Side-chain replacements in a minibinder against an HK97 gp10 family phage protein

The starting design is a 77-residue minibinder that sits against an HK97 gp10 family phage protein from Bacillota. Its second strand pairs with a target strand, while one face of its sheet and its C-terminal helix rest on the target's helices. Every structure and outcome here is a computed view of the interface, and none is a laboratory measurement.

Target sequence: MRWGNVDYKQLQRLRDNLQKLQDMDLDKFCEDVSKELAARLLALVIPRTPVGQYPRSSGKKGGTLRRGWTAKTEAEASGGGKVDPTAYANALPVFKRGRTFYIEVINPVHYASYVEFGHRTAGGGGWVAGQYFLTLSERDLERVAPSVIEKKLEALLREAFNV

Starting design: MLYIFLIFHTKRNKDGSLSVRIIILKVITDDDDEEEAEEEAEEVIKEVEDDVDDDDFYSIRALKIKINLIKLLLKIQ

Predicted starting complex, target first:
């Protein structure tokens, strides 16, 4: 059709959009990605997190460790309230430090890290292997993260450039 | 090129709780500057490692995501 030439107006538009993109403040994008990834991490980690098994006569219900993912304190995790993990993640603060953004998810249950990484037995002579519920969830999230980020960026650019 | 570095810093806190920081670094470079972007990401990882006490239980995972901005802009035009 064209002899290897591109429509001059389309080339100018591409050049202008590239310049706009270089000048864009992508802080909101990074904040939105941080919250989306945190929400997805919670969706992956909660079902992997072990649940204690208790007799009915004890009055205890399992799930303190699971509720910890959407609790600010261990007391909240012990309660039994239901929290929407997506709403919880979207409410987390995102911090900017230089050119980096970070969002922190904490399980406040005092034994959470020992279940994750492993611990010594009560007698001190043995080792209980870690369950790595968080690590495995991070690995699964890494597999989809490129697609998630690209789709969010595409949506941002479509909105910004009205296409 | 846009590079997104996704870093998971997982650690045991002193009270036994478990935390993960999800860290995002964005770098926009010319096509051949991938090494420069990786150096910036390595500096962030080193900062994170220096922030860790001598406590033994942490992990750092990193993923580089390369996005061709020209290709993406052409796709949406």

Each trial makes replacements in the template, the best binder so far, and is compared with it. Residues belong to the binder unless marked as the target's.

Trial 1 changes Val20 to Glu and Lys26 to Ile. Val20 touches target Leu134, and Lys26 lies against target Leu26 and Cys30. The pair leaves predicted binding about unchanged. Glu20 keeps the backbone hydrogen bond to target Val105 and reaches target Leu41 and Glu138, where like charges may offset the added packing. Ile26 meets target Phe29 and Cys30.

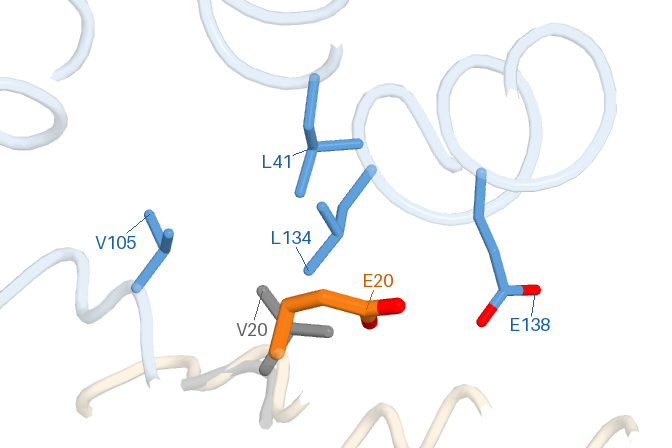
Val20 to Glu, with the old side chain gray, the new one orange, and target Leu41, Val105, Leu134 and Glu138 blue. Each close-up shows one of several predicted models, with close polar atoms joined by dashes; the text follows the consensus of the predictions, so the two can differ.

In trial 2, Leu25 starts against target Arg99 and Thr100, and Glu40 forms a salt bridge with that arginine. Consider Leu25 to Gly with Glu40 to Asp, which tends to worsen modelled binding. Gly25 only grazes its neighbours and the bridge disappears. Glycine's flexibility may also loosen the pairing strand.

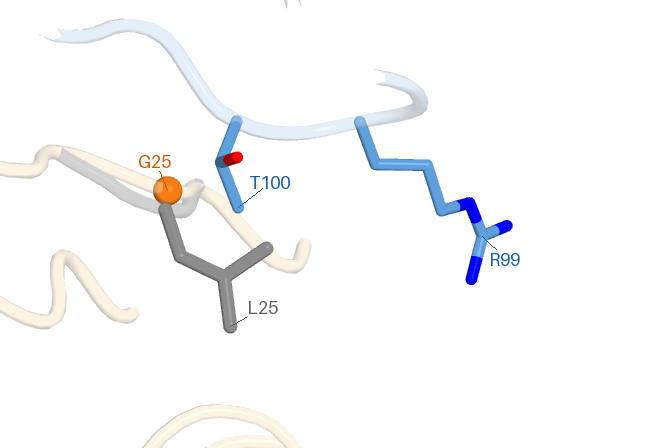
Leu25 to Gly beside target Arg99 and Thr100.

Trial 3 changes Leu18 to Ala, Phe57 to Gln, Ile65 to Met and Leu72 to Ile. Leu18 fills a pocket that includes target Trp69, Phe117, Phe133 and Leu134; the others touch target Phe117, Pro146 and Leu153, respectively. What the set produces is weaker predicted binding. Ala18 keeps its backbone bond but loses the aromatic walls, and Ile72 retains only target Leu157. The emptied hydrophobic pocket is a likely cause, though it is not tested alone.

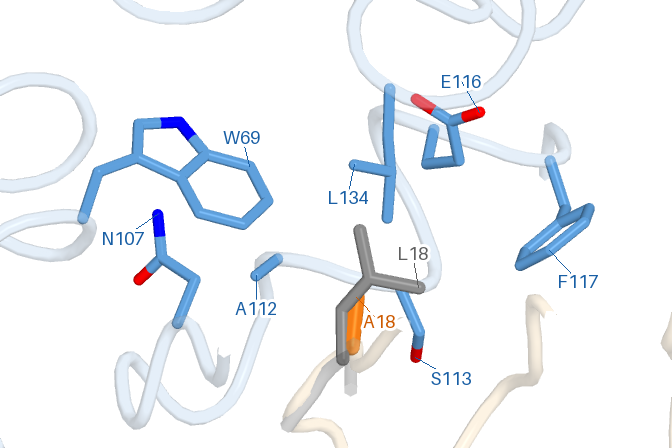
Leu18 to Ala among target Trp69, Ala112, Phe117 and Leu134.

Trial 4 changes Leu25 to Val, beside target Arg99 and Thr100, and Arg61 to Ile, where the arginine forms a salt bridge with target Glu142. This leaves computed binding much the same. Val25 makes scant contact and Ile61 rests against target Glu142, suggesting that neither the leucine's reach nor this bridge is essential.

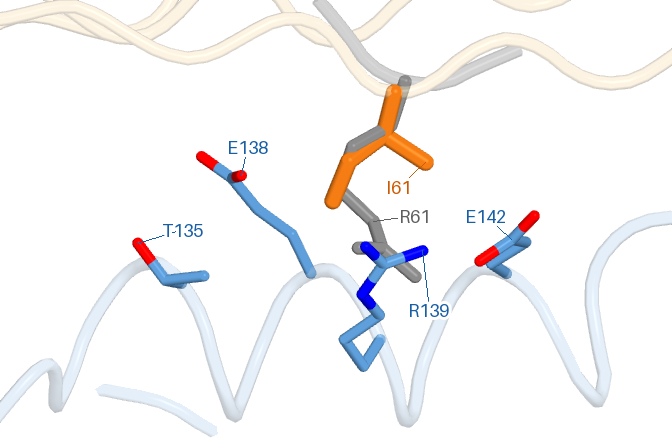
Arg61 to Ile near target Glu138, Arg139 and Glu142.

Trial 5 changes Thr10 to Tyr, Lys11 to Arg, Leu25 to Thr and Leu69 to Gly. Thr10 hydrogen-bonds to target Glu138, Lys11 brushes target Phe117, Leu25 touches target Thr100, and Leu69 meets target Leu21. Consider this combination, which is predicted to worsen binding greatly. Tyr10 keeps the hydrogen bond and Thr25 gains one, but Arg11 has no lasting contact and Gly69 hardly reaches the target. Glycine may destabilize the C-terminal helix, although the contacts do not single out a cause.

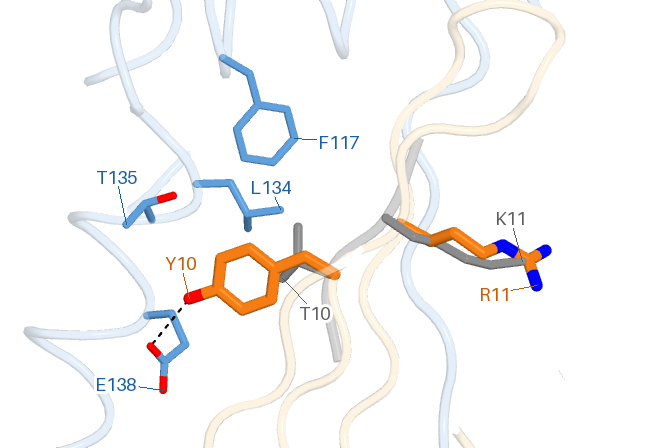
Thr10 to Tyr and Lys11 to Arg with target Phe117, Leu134, Thr135 and Glu138.

Trial 6 changes Leu2 to Ile, Leu6 to Ala, Arg61 to Phe and Ile76 to Arg. Leu2 skims target Leu153, Leu6 touches target Leu37, Arg61 pairs with target Glu142, and Ile76 covers a patch around target Leu157. What these produce is weaker modelled binding. Ile2 and Phe61 both make contact, but Ala6 nearly loses target Leu37, and Arg76 leaves target Leu157 while staying beside target Arg158. Reduced hydrophobic packing at either site could be responsible.

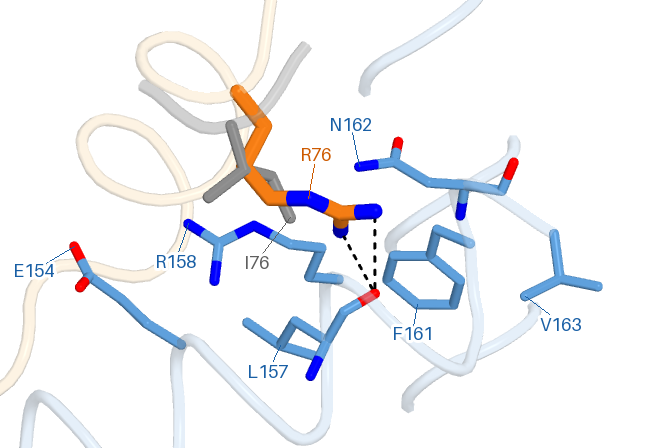
Ile76 to Arg near target Glu154, Leu157, Arg158 and Phe161.

Trial 7 changes His9 to Leu and Lys26 to Tyr. His9 has no stable partner on the target, while Lys26 touches target Leu26 and Cys30. The pair strengthens predicted binding and is carried into the template. Tyr26 keeps those neighbours, adds target Arg99 and Phe101, and hydrogen-bonds to target Asp27; its backbone also bonds to target Arg99. Leu9 stays off the interface, so the tyrosine's ring and hydroxyl are the more visible explanation, though an effect of Leu9 on the fold remains possible.

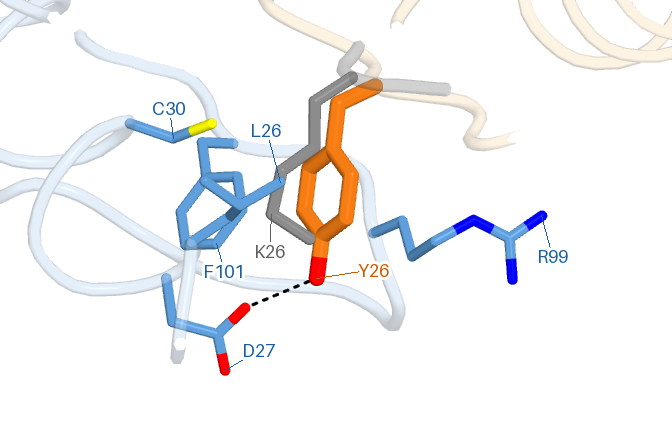
Lys26 to Tyr among target Leu26, Asp27, Cys30, Arg99 and Phe101.

In trial 8, Asp15 starts at the fringe of target His110, and Ile22 sits against target Leu37, Ala38 and Ile103. Consider Asp15 to Leu with Ile22 to Trp, which tends to worsen computed binding sharply. Leu15 remains peripheral. Trp22 adds target Leu41 and Val105, but Phe8 loses target Glu138 and Leu141, and Thr10 loses target Leu134. The bulky indole probably wedges the neighbouring strand away.

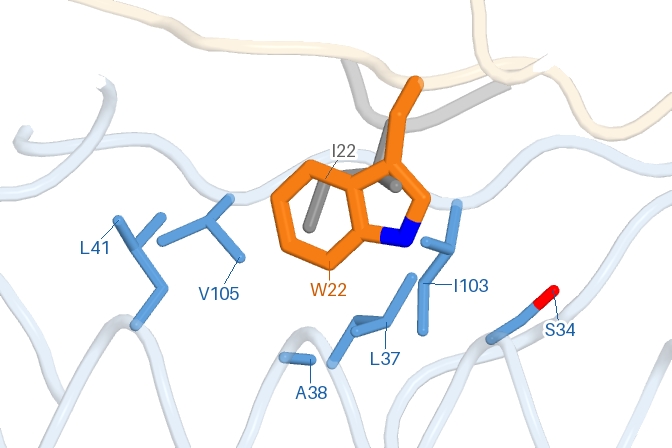
Ile22 to Trp among target Leu37, Ala38, Leu41, Ile103 and Val105.

Trial 9 changes Val20 to Glu, Glu40 to Ala, Ser59 to Arg and Leu73 to Ala. Val20 touches target Leu134, Glu40 pairs with target Arg99, Ser59 makes no regular contact, and Leu73 lies among target residues including Leu14, Leu21 and Phe161. What the set produces is tighter predicted binding, and it becomes the template. Arg59 gains a hydrogen bond to target Thr135 and a salt bridge with target Glu138, perhaps easing that glutamate's repulsion of Glu20. Ala40 loses its bridge, and Ala73 keeps only target Leu21 and Phe161. Arg59 is a plausible contributor, but its effect is not isolated.

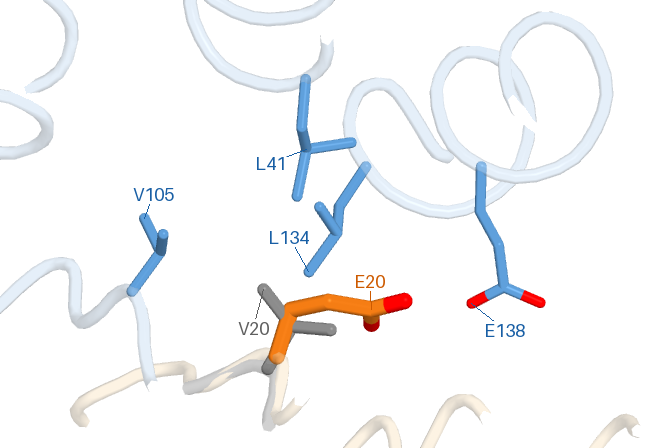
Val20 to Glu with target Leu41, Val105, Leu134 and Glu138.

Trial 10 changes Ser17 to Lys, Ser19 to Thr, Glu20 to Val and Ala73 to Leu. The serines touch target Pro108, Glu104 and Ile106, Glu20 lies by target Glu138, and Ala73 meets target Leu21. The set weakens modelled binding. Lys17 keeps its contact, Thr19 loses target Glu104, Val20 trades target Glu138 for packing against target Val105, and Leu73 regains target Leu14. These shifts do not clearly explain the decline.

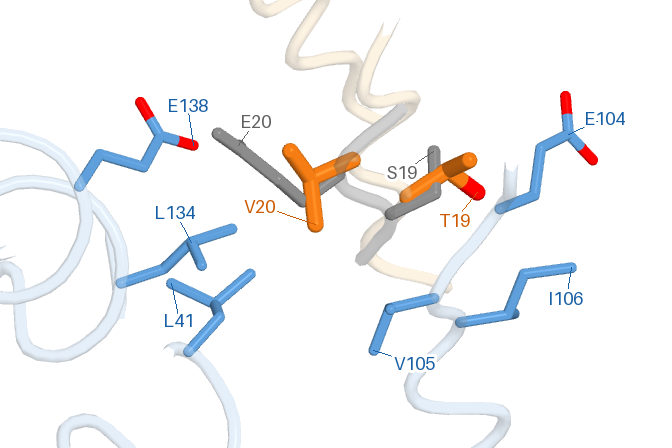
Glu20 to Val and Ser19 to Thr near target Leu41, Glu104, Ile106 and Glu138.

In trial 11, Leu25 starts against target Arg99, and Ile76 against target Glu154, Leu157 and Arg158. Consider Leu25 to Ala with Ile76 to Val, which tends to leave predicted binding alone. Ala25 touches target Thr100, and Val76 keeps the isoleucine's partners while adding target Phe161. Smaller nonpolar side chains seem sufficient at both sites.

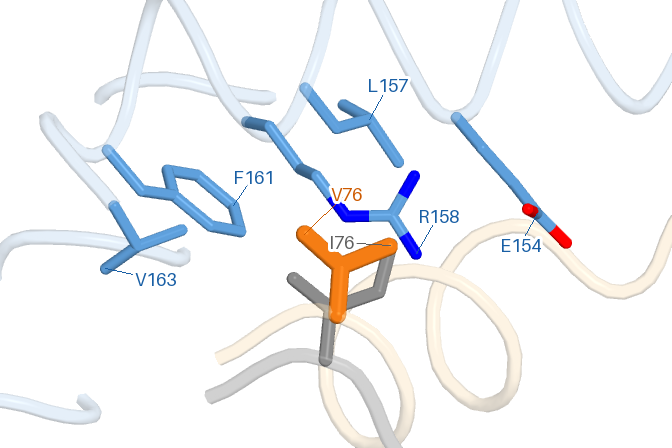
Ile76 to Val beside target Glu154, Leu157, Arg158 and Phe161.

Trial 12 changes Tyr26 to Ile and Ile28 to Val. Both old residues touch target Leu26, and the tyrosine bonds to target Asp27. What the pair produces is essentially unaltered computed binding. Ile26 settles against target Phe29 and Cys30 without that bond, and Val28 loses touch. The hydroxyl therefore looks dispensable in this template, perhaps because new nonpolar packing compensates.

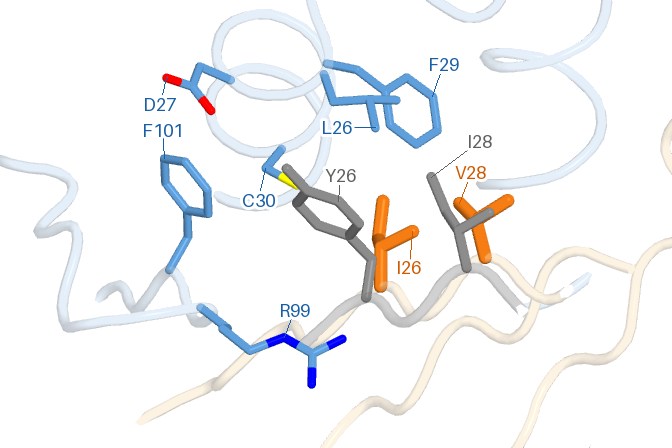
Tyr26 to Ile and Ile28 to Val with target Leu26, Asp27, Phe29 and Cys30.

Trial 13 changes Leu6 to Ile, Thr10 to Ser, Phe57 to Asp and Ile76 to Val. The old residues contact target Leu37, Glu138, Phe117 and Leu157, respectively. The set leaves expected binding about the same. The conservative replacements preserve their contacts, including the hydrogen bond from position 10. Asp57 lets go of target Phe117, suggesting that this loop contact matters little.

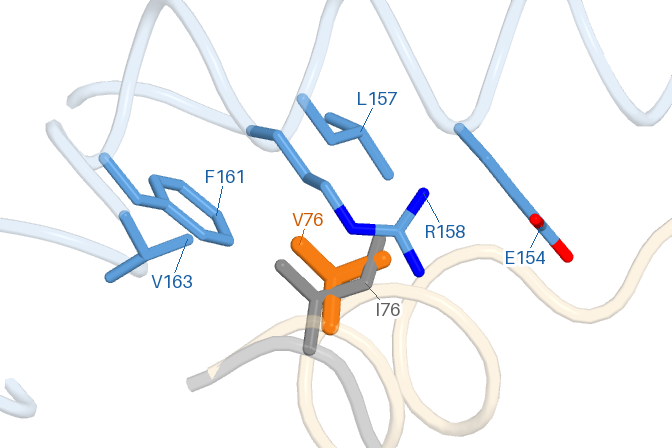
Ile76 to Val near target Leu157, Arg158, Phe161 and Val163.

In trial 14, Leu6 starts between target Leu37 and Ile149, and Ala41 is off the interface. Consider Leu6 to Ile with Ala41 to Lys, which tends to leave modelled binding where it is. Ile6 keeps the same partners and Lys41 finds none, as might be expected of an isomer swap and a change away from the target.

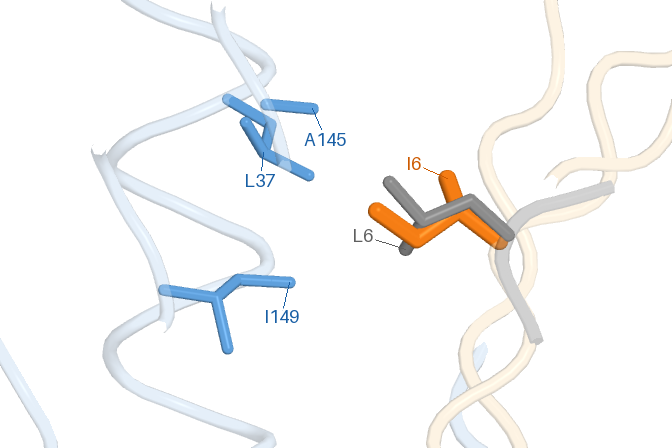
Leu6 to Ile among target Leu37, Ala145 and Ile149.

Trial 15 changes Glu20 to Pro, Ile22 to Leu, Leu63 to Pro and Leu74 to Tyr. Glu20 and Ile22 make backbone bonds to target Val105 and Ile103, Leu63 touches target Glu142 and Pro146, and Leu74 grazes target Leu14. The set weakens predicted binding. Pro20 and Leu22 retain backbone bonding and Tyr74 rests on target Leu14, but Pro63 loses target Pro146. Proline lacks an amide hydrogen and constrains the backbone, so strain in the sheet is a reasonable inference.

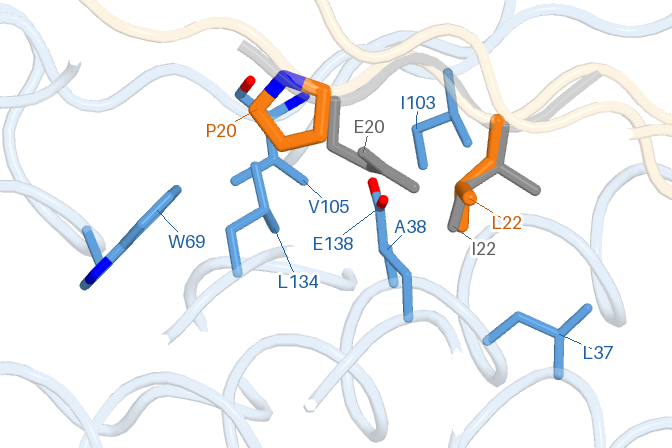
Glu20 to Pro and Ile22 to Leu near target Leu37, Trp69, Ile103 and Val105.

Trial 16 changes Glu20 to Leu, Ile24 to Val, Leu72 to Val and Ile76 to Val. Glu20 touches target Leu41, Leu134 and Glu138, Ile24 meets target Cys30, Val33 and Ser34, and the others lie on target Glu154 and Leu157. What these produce is roughly unaltered predicted binding. Leu20 keeps the glutamate's neighbours without its charge, Val24 loses target Val33, Val72 loses target Glu154, and Val76 adds target Phe161. Position 20 apparently does not require an acid.

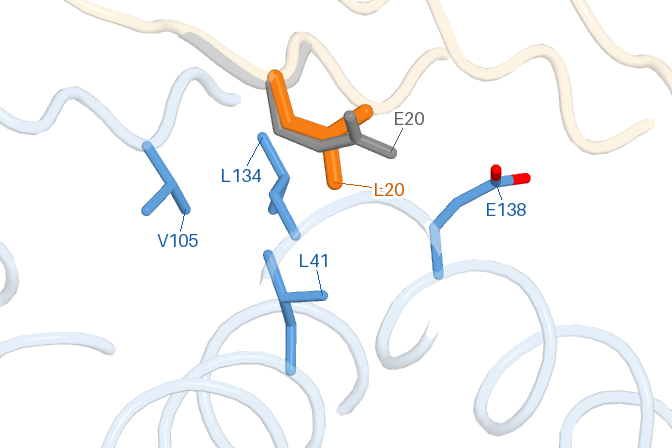
Glu20 to Leu with target Leu41, Val105, Leu134 and Glu138.

Trial 17 changes Leu6 to Ile, between target Leu37 and Ile149, and Tyr26 to Ile, where the tyrosine bonds to target Asp27. Consider this pair, which tends to leave computed binding alone. Ile6 holds its contacts and Ile26 again meets target Phe29 and Cys30, supporting the idea that this site accepts different nonpolar shapes.

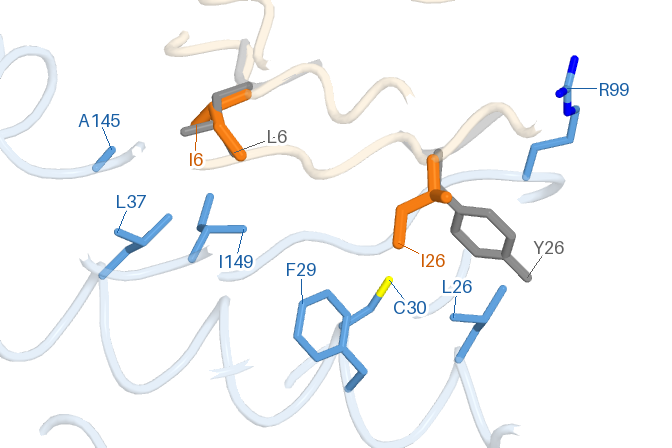
Tyr26 to Ile and Leu6 to Ile with target Phe29, Cys30, Leu37 and Ile149.

The best design overall is the template from trial 9, whose interface is predicted with confidence. It carries His9 to Leu, Val20 to Glu, Lys26 to Tyr, Glu40 to Ala, Ser59 to Arg and Leu73 to Ala.

Final design: MLYIFLIFLTKRNKDGSLSERIIILYVITDDDDEEEAEEAAEEVIKEVEDDVDDDDFYRIRALKIKINLIKLALKIQ

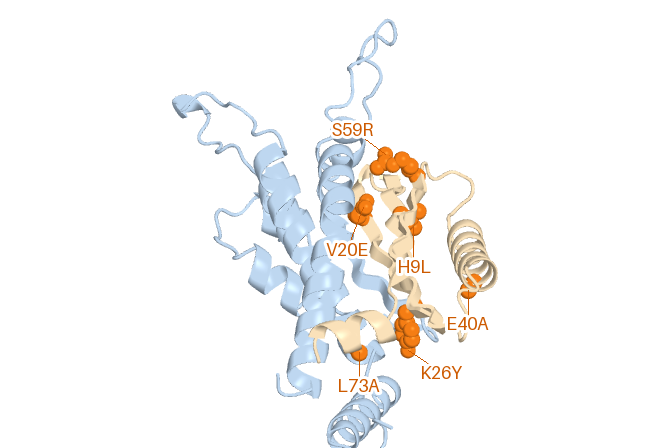
The whole final complex, with the target pale blue, the binder pale orange, and side chains that differ from the start as orange spheres.

The predictions favor a binder whose positions 18, 20, 22 and 24 pair through the backbone with target Asn107, Val105, Ile103 and Phe101. Along that strand they favor leucine at 18 in the aromatic pocket and a moderately sized aliphatic residue such as isoleucine at 22. They accept glutamate or leucine at 20, isoleucine or valine at 24, and tyrosine or isoleucine at 26. Around it they favor Phe8 and branched nonpolar side chains at 6, 72 and 76 against the target's helices, with a small hydroxyl residue at 10 and arginine at 59 facing target Glu138.

The features to avoid are inferred from combined replacements: alanine at 6 or 18, tryptophan at 22, arginine at 76, and glycine or proline within the contacting strands and helix. Extra contacts at one position appear to be of little use when they cost the neighbouring strand its fit.